# Editing a nanobody against the enamine deaminase RidA

The target is RidA from Micrococcales: MEITHLNPPSLHRSPAFSQGVLVTGAHDTLYVGGQNGVDADGVVVDGGLGPQTRRAMQNLLAVLAEAGADQTNVVSLTITLVAGADATEGYQASAEVWGRHATTVQVIQVAGFANPAFVVEVSAIAAIPVSA

The starting nanobody (VHH) is: QVQLVESGGGLVQAGGSLRLSCAASGSISSILEMGWYRQAPGKQRELVAVITILGFTAYADSVEGRSTISSDNAKNTVYLQLSSLKPEDTAVYYCNAVKGPWFSPSDLEHYWGQGTQVTVSS

Predicted structure:
């Protein structure tokens, strides 16, 4: 398995993301479903966007860990935020958990979630090597 | 609105060094990254160096090992130290600031300075 980051010189380049990611060779694909800022009992963590984002990212990493993966395997990251929140707070909280890893990213603002206490949801696609 | 003021350009002999400065003012609270781009005559503007609000940096291959980008958040200023300058480094150097609520390619607002000329003589 090989992961290639594609950043055309005609497009904006940032250490925070990649414009494209190409995966070649044999690998497993992990689809991480939507993760929210909830504890093991499904209770929404206190403190709004920052704490919910931190916990949602931790929950994302926990799902990756079940497959022996981490953030370096993620090739697509989707972040959905409730509109009107200070998204800078969410970004800063996510970076404390995620660290320095650029991948493809999509950020979407929505009117709300099915549970109105949620202010953030994160999901991902990961590529995992198939051999030991 | 974000206003960017560059300084430190000029004429330098090959092998010399320059330090470029860019001061940001105005609506700066949501700046996610700042950086330096350059444009030589007849060429497209290209990235030189960028630094994010978290201190993550990236450099163009052409200046890697010869450049350092840094920030002074107290002054809202970023610096580009260029060393071992070559005639090929001759260009107008532009400061860039990127605003947005989160890093996403489609949601970012770019602000540009007027540019400062760097000329490297052989």
């Amino acid at each position: 398995m090989e992961i290639t980051h594609l950043n055309p010189p005609s497009l904006h380049r940032s250490p925070a993301f990649s414009q494209g990611v190409l995966v070649t060779g044999a690998h497993d694909t992990l689809y991480v479903g939507g993760q929210n800022g909830v504890d093991a009992d499904g209770v929404v963590v206190d403190g709004g966007l920052g704490p919910q984002t931190r916990r949602a990212m931790q929950n994302l990493l926990a799902v990756l860990a079940e497959a022996g993966a981490d953030q370096t395997n993620v090739v697509s990251l989707t972040i959905t935020l409730v509109a009107g929140a200070d998204a800078t707070e969410g970004y800063q909280a996510s970076a404390e958990v995620w660290g320095r890893h650029a991948t493809t990213v999509q950020v979407i603002q929505v009117a709300g979630f099915a549970n109105p206490a949620f202010v953030v949801e994160v999901s991902a696609i990961a590529a995992i090597p198939v051999s030991a | 609105q974000v206003q960017l003021v560059e300084s430190g350009g000029g004429l330098v002999q090959a092998g010399g060094s320059l330090r470029l400065s860019c001061a940001a003012s105005g609506s700066i609270s949501s700046i996610l990254e700042m950086g330096w781009y350059r444009q030589a005559p007849g060429k497209q503007r290209e990235l030189v160096a960028v630094i994010t609000i978290l201190g993550f940096t990236a450099y163009a291959d052409s200046v890697e090992g010869r450049s350092t980008i840094s920030s002074d958040n107290a002054k809202n200023t970023v610096y580009l130290q260029l060393s071992s300058l070559k005639p090929e480094d001759t260009a107008v150097y532009y400061c860039n600031a990127v605003k947005g609520p989160w890093f996403s390619p489609s949601d970012l607002e770019h602000y540009w300075g007027q540019g400062t000329q760097v000329t490297v003589s052989s």

The site has two parts. A RidA loop running from H12 to Q19 meets all three CDRs and some framework. Beside it, helix residues G90, Y91 and S94 and strand residues I79, L81 and V107 form a largely hydrophobic patch that receives the binder's W102. On another loop, target R100 faces CDR2.

Numbering is sequential along each chain and follows no antibody scheme. Every structure and outcome here is computed, and nothing was measured. Each variant is made from and compared with the best design so far, the parent.

## T57S/L108F

This variant scores level with the parent, which stays. Position 57 hydrogen-bonds to target R100 through backbone, and serine preserves that bond. F108 gives up the leucine's steady contact with target F17, at no evident net cost.

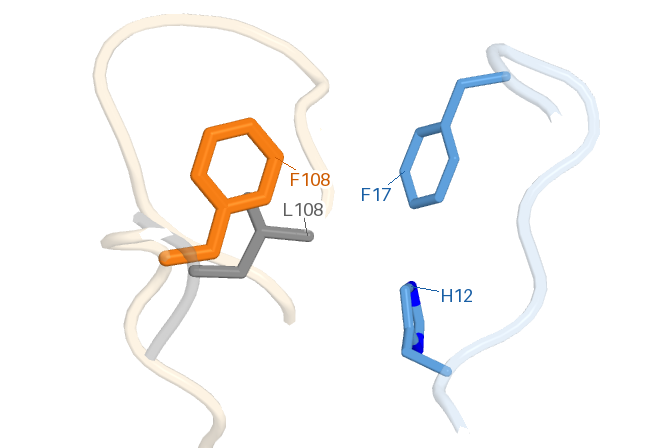
L108F near target H12 and F17, with the old side chain gray, the new one orange and target residues blue. Each close-up shows one of several predicted models, with close polar atoms joined by dashes; some don't hold up in repeat predictions, and the text doesn't count them.

## W102L/P105V

Computed binding drops sharply, and the edits are discarded. In the parent, W102 spreads across the hydrophobic patch and P105 rests on target F17 and Q19; the variant cannot be placed reliably. Leucine may be too small for the patch, and valine may loosen CDR3, but the two effects cannot be separated.

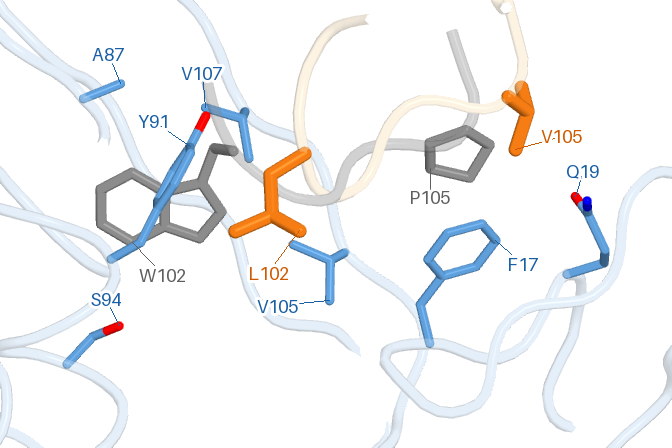
W102L/P105V with target F17, Q19, Y91, S94 and V107.

## L54Y/S104E

The calculation disfavors this pair. The parent's L54 lies against target Y91 and its S104 against target V107, while the variant has no dependable pose. Either tyrosine's bulk or a carboxylate beside a hydrophobic strand could be responsible.

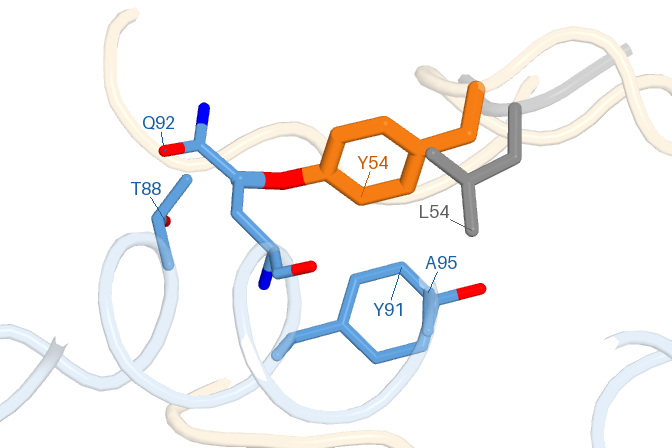
L54Y beside target T88, Y91, Q92 and A95.

## I53V/Y59S

Computed binding is essentially unchanged, so the parent stands. The shorter V53 still reaches target Y91, and position 59 makes no lasting target contact as either tyrosine or serine.

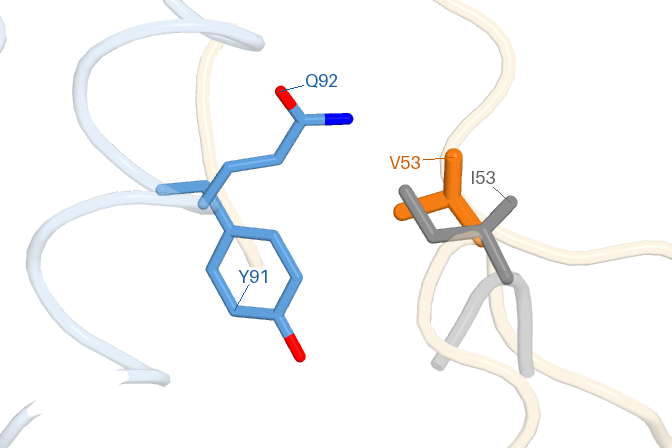
I53V next to target Y91 and Q92.

## E33K/G100P

The variant scores far below the parent, and its placement is uncertain. E33 hydrogen-bonds to target H12 and S14, and lysine replaces that acceptor with a longer, positive donor. The binder's G100 has no steady partner, but proline there could distort CDR3, so either edit may contribute.

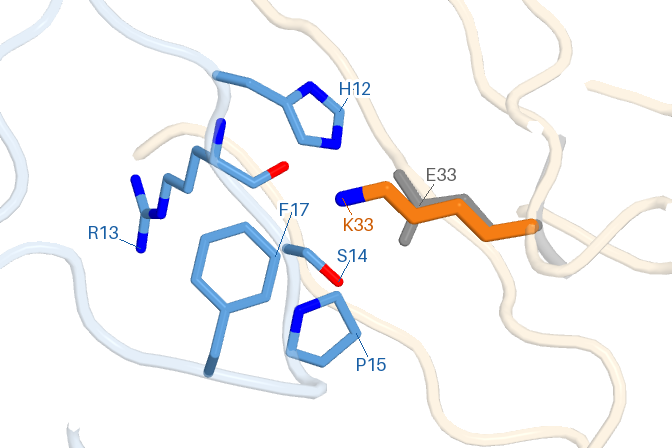
E33K, overlaid on the parent's pose, with target H12, R13 and S14.

## S104F/L108R

These edits are strongly disfavored by the calculation. A small serine against target V107 becomes a large ring, and a leucine against target F17 becomes charged. Crowding or partial burial of charge is plausible, though no trustworthy pose is available to show either.

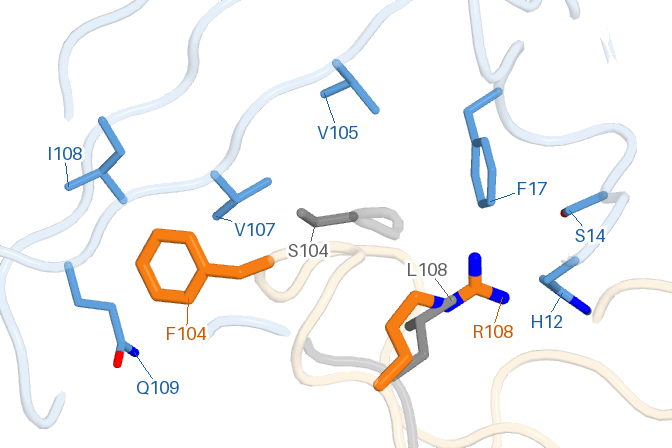
S104F/L108R, overlaid on the parent's pose, with target F17, V105 and V107.

## T52V

This single edit is inferior by the score. T52 sits against target P15, and valine has nearly the same shape, yet the complex is no longer confidently modelled. The hydroxyl probably matters, perhaps in organizing CDR2, but the target contacts do not explain the loss.

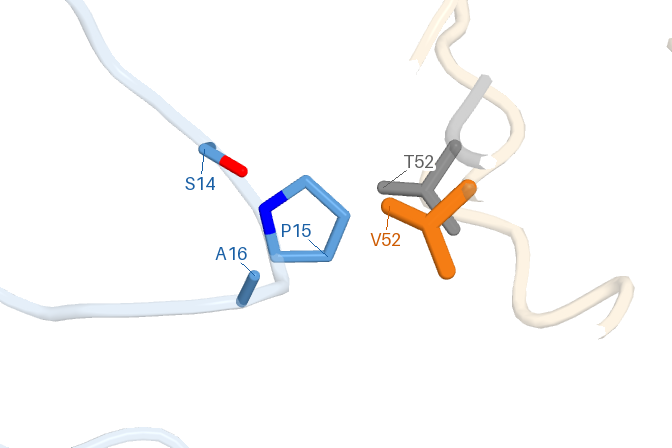
T52V beside target S14, P15 and A16.

## E33Q

The calculation is indifferent, and E33 stays. Glutamine keeps the hydrogen bond to target S14 and trades the one to H12 for the backbone of R13. The binder's Y37 also loses its bond to H12, while its F103 gains contact with S14. The negative charge seems dispensable when a side chain of the same length can still hydrogen-bond.

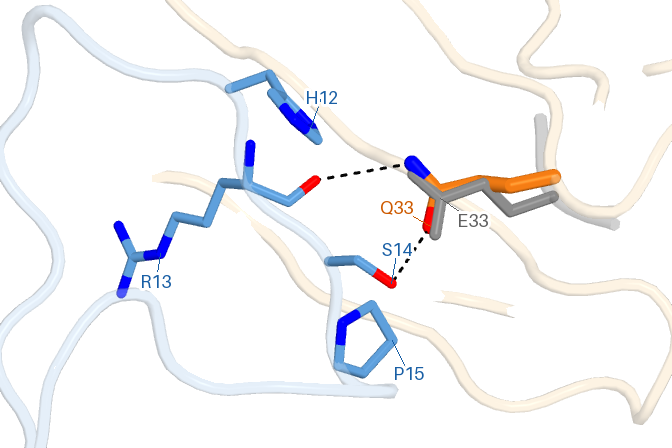
E33Q with target H12, R13, S14 and P15.

## E33T/Y59H

Here computed binding falls a long way, leaving no reliable pose. Threonine is probably too short to reach target H12 and S14 as glutamate does. Position 59 lacks a steady contact and accepted serine earlier, which points toward E33T without isolating it.

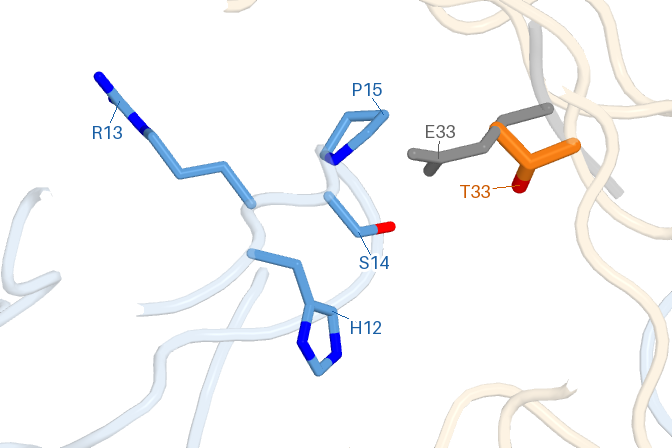
E33T facing target H12, R13, S14 and P15.

## W102Y/S104R

This pair is far inferior by the score, and its position on RidA is unresolved. Tyrosine is aromatic but offers the hydrophobic patch less surface than tryptophan, while arginine brings bulk and charge next to target V107. Either could disrupt the fit of CDR3.

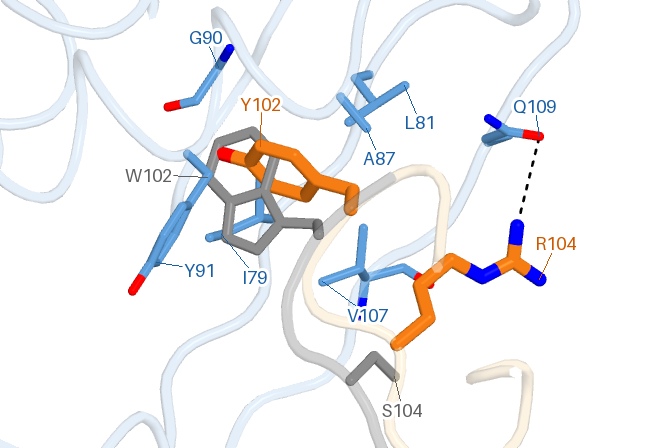
W102Y/S104R among target I79, L81, Y91 and V107.

## A58L

Computed binding goes up, and this variant becomes the parent. Alanine touches only target P15, whereas leucine extends along R13, S14 and P15. The gain belongs to this edit alone, and likely comes from covering more of the loop with a nonpolar side chain.

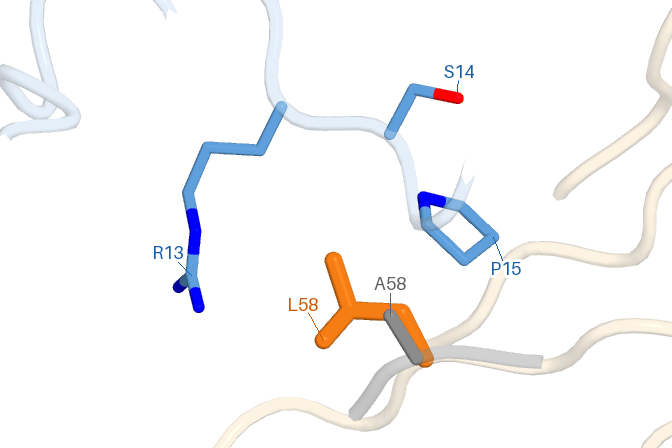
A58L alongside target R13, S14 and P15.

## F56D/F103P

The calculation favors this pair over the A58L parent, and both edits are carried forward. D56 gives up contact with target G99 but stays against P15 and R100, now forming a salt bridge with the arginine. P103 keeps target A16 and Y91 and lets go of F17.

Elsewhere, binder L54 gains target R100 and binder W102 gains target M57, while L108 leaves target F17. Charge pairing is an attractive explanation, though proline may also help by stiffening CDR3.

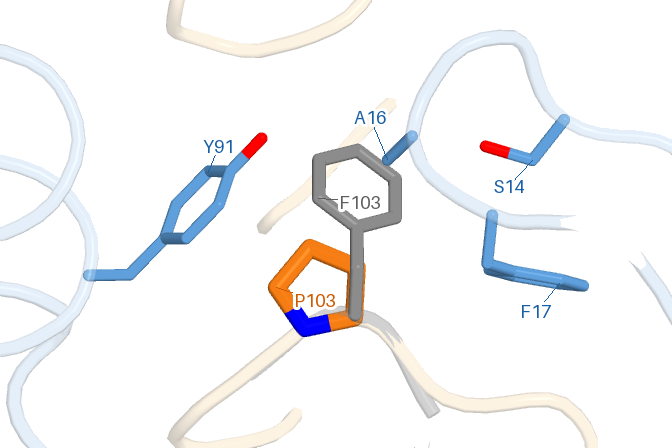
F103P with target S14, A16, F17 and Y91.

## S30G

The score hardly moves, and the edit is not kept. Serine only grazes target D86 and T88, and glycine still brushes T88, so this position appears peripheral.

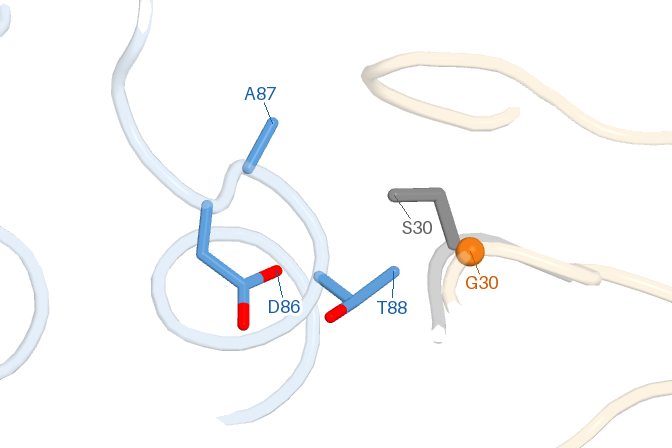
S30G near target D86, A87 and T88.

## L58W/P103W

The double tryptophan variant scores below the parent. W58 holds target R13 and P15 but loses S14, and W103 adds target F17 to A16 and Y91. Binder L47, V50 and L108 gain loop contacts, but I53, L54 and W102 lose target Q92, R100 and T53, respectively. The larger rings may shift the binder toward the loop at the expense of the helical side.

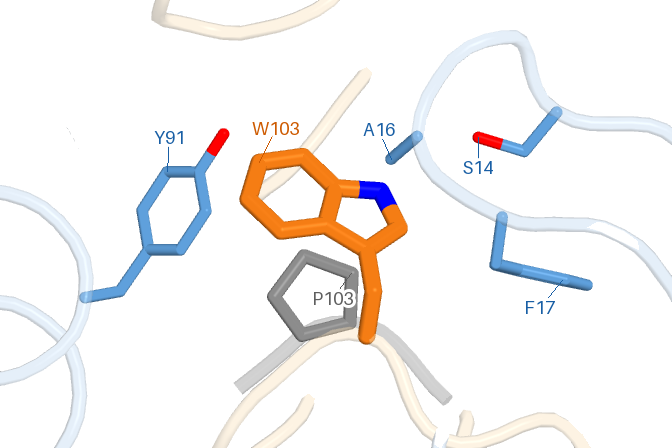
P103W beside target S14, A16, F17 and Y91.

## S30G/D56F

Computed binding goes down. The restored phenylalanine touches target P15 and R100 but cannot form the salt bridge, and G30 has no steady contact. Binder I53 and L54 lose their hold on target Q92, A95 and R100, although V50 and L108 gain loop contacts. Since S30G alone is neutral in this parent, the loss most likely comes from removing the aspartate.

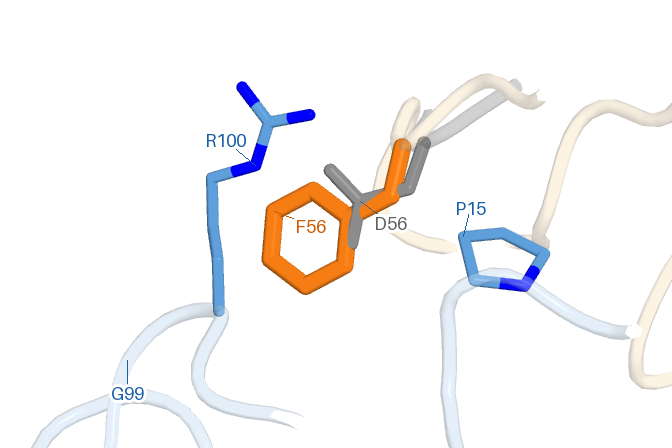
D56F with target P15, G99 and R100.

## P101Y

This variant roughly ties with the parent, so proline stays. Tyrosine keeps target Q109 and adds A87. Nearby, binder S104 moves from target V107 to V105, S106 hydrogen-bonds to the backbone of target V107, and binder D107 settles against that valine. The added contacts bring no clear predicted benefit.

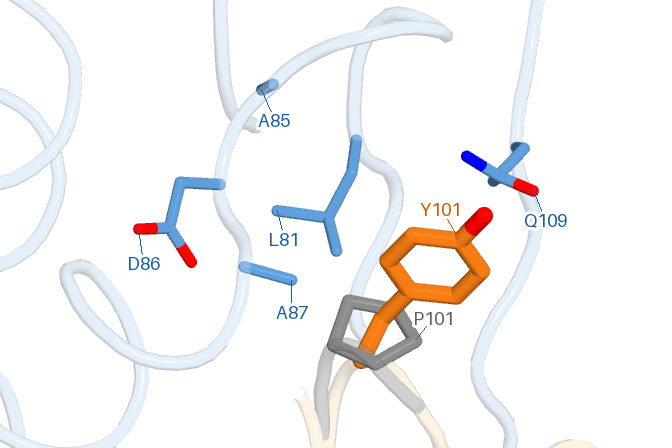
P101Y near target L81, A87 and Q109.

## V50F/P103H

The calculation disfavors this variant by a wide margin. V50 only skims target R13 and P15, whereas F50 leans on H12. H103 keeps target A16 and Y91, adds F17 and hydrogen-bonds to Y91. Binder S104 gains a hydrogen bond to the backbone of target V105, and L108 returns to target F17.

Against these gains, I53 and L54 again lose target Q92, A95 and R100. Added bulk may displace CDR2, but the contacts do not account for the size of the drop.

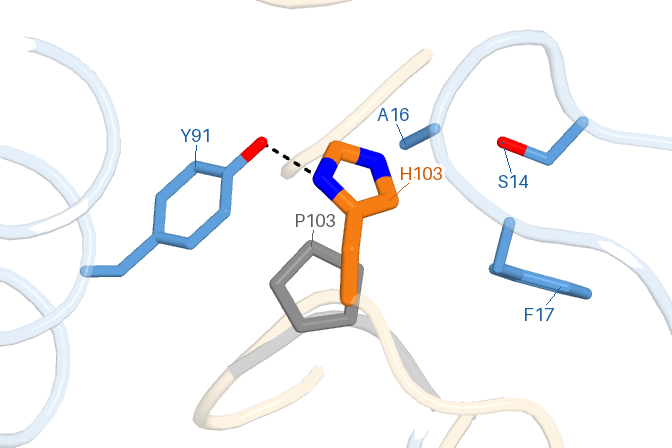
P103H among target S14, A16, F17 and Y91.

## V98A/D107S

The variant scores above the parent and replaces it. A98 loses the valine's faint contact with target H12. The binder's S107 lies against target V107, which aspartate scarcely reached. Binder L47, V50 and S104 also gain target R13, P15 and V105, respectively. Removing a charge beside a hydrophobic strand may help, as may the room left by alanine, but neither edit is tested alone.

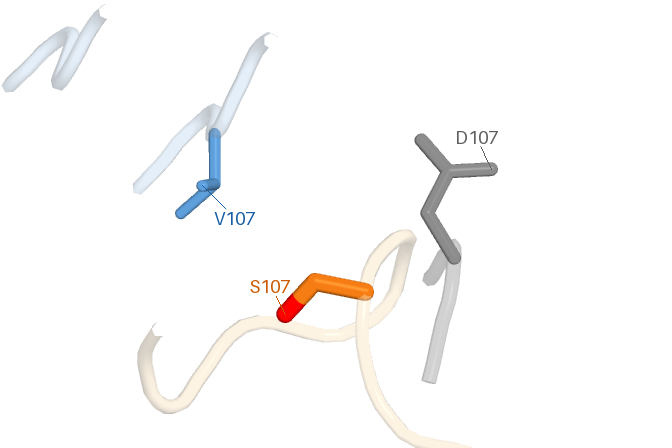
The binder's D107S beside target V107.

## The resulting design

The best design is A58L/F56D/F103P/V98A/D107S. It scores far above the start, with a confidently predicted interface.

Its sequence is: QVQLVESGGGLVQAGGSLRLSCAASGSISSILEMGWYRQAPGKQRELVAVITILGDTLYADSVEGRSTISSDNAKNTVYLQLSSLKPEDTAVYYCNAAKGPWPSPSSLEHYWGQGTQVTVSS

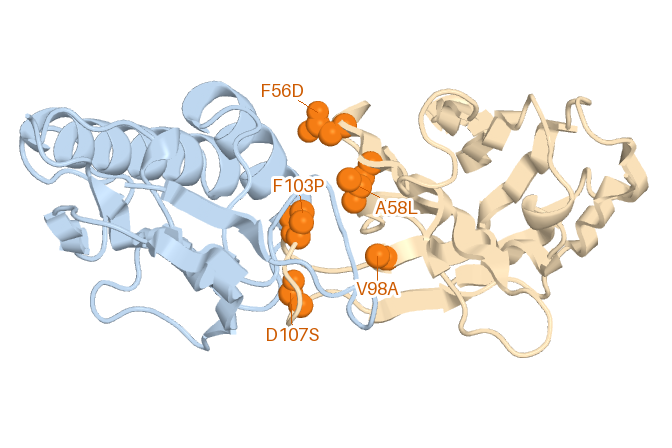
The whole final complex, with RidA pale blue, the nanobody pale orange and the side chains changed from the start as orange spheres.

## What RidA wants from a binder

Along the target's H12 to P15 stretch, the predictions favor a long hydrogen-bonding side chain at binder position 33, either glutamate or glutamine, with threonine at 52 and leucine at 58. Opposite target R100, they favor aspartate at 56. The aliphatic binder residues 53 and 54 cover the helix around target Y91, and their contacts with target Q92 and R100 are repeatedly lost in disfavored variants.

In CDR3, the favored arrangement is tryptophan at 102 on the hydrophobic patch, followed by compact, uncharged residues: proline at 103 and 105, and serine at 104 and 107. These preferences rest on paired edits and are less certain individually.

The predictions argue against valine at 52 and against variants that shrink W102, put lysine or threonine at 33, place bulk or charge at 104, or combine a large ring at 103 with another at 50 or 58. Extra contacts alone do not ensure better computed binding; the favored designs engage the loop, helix and strand together.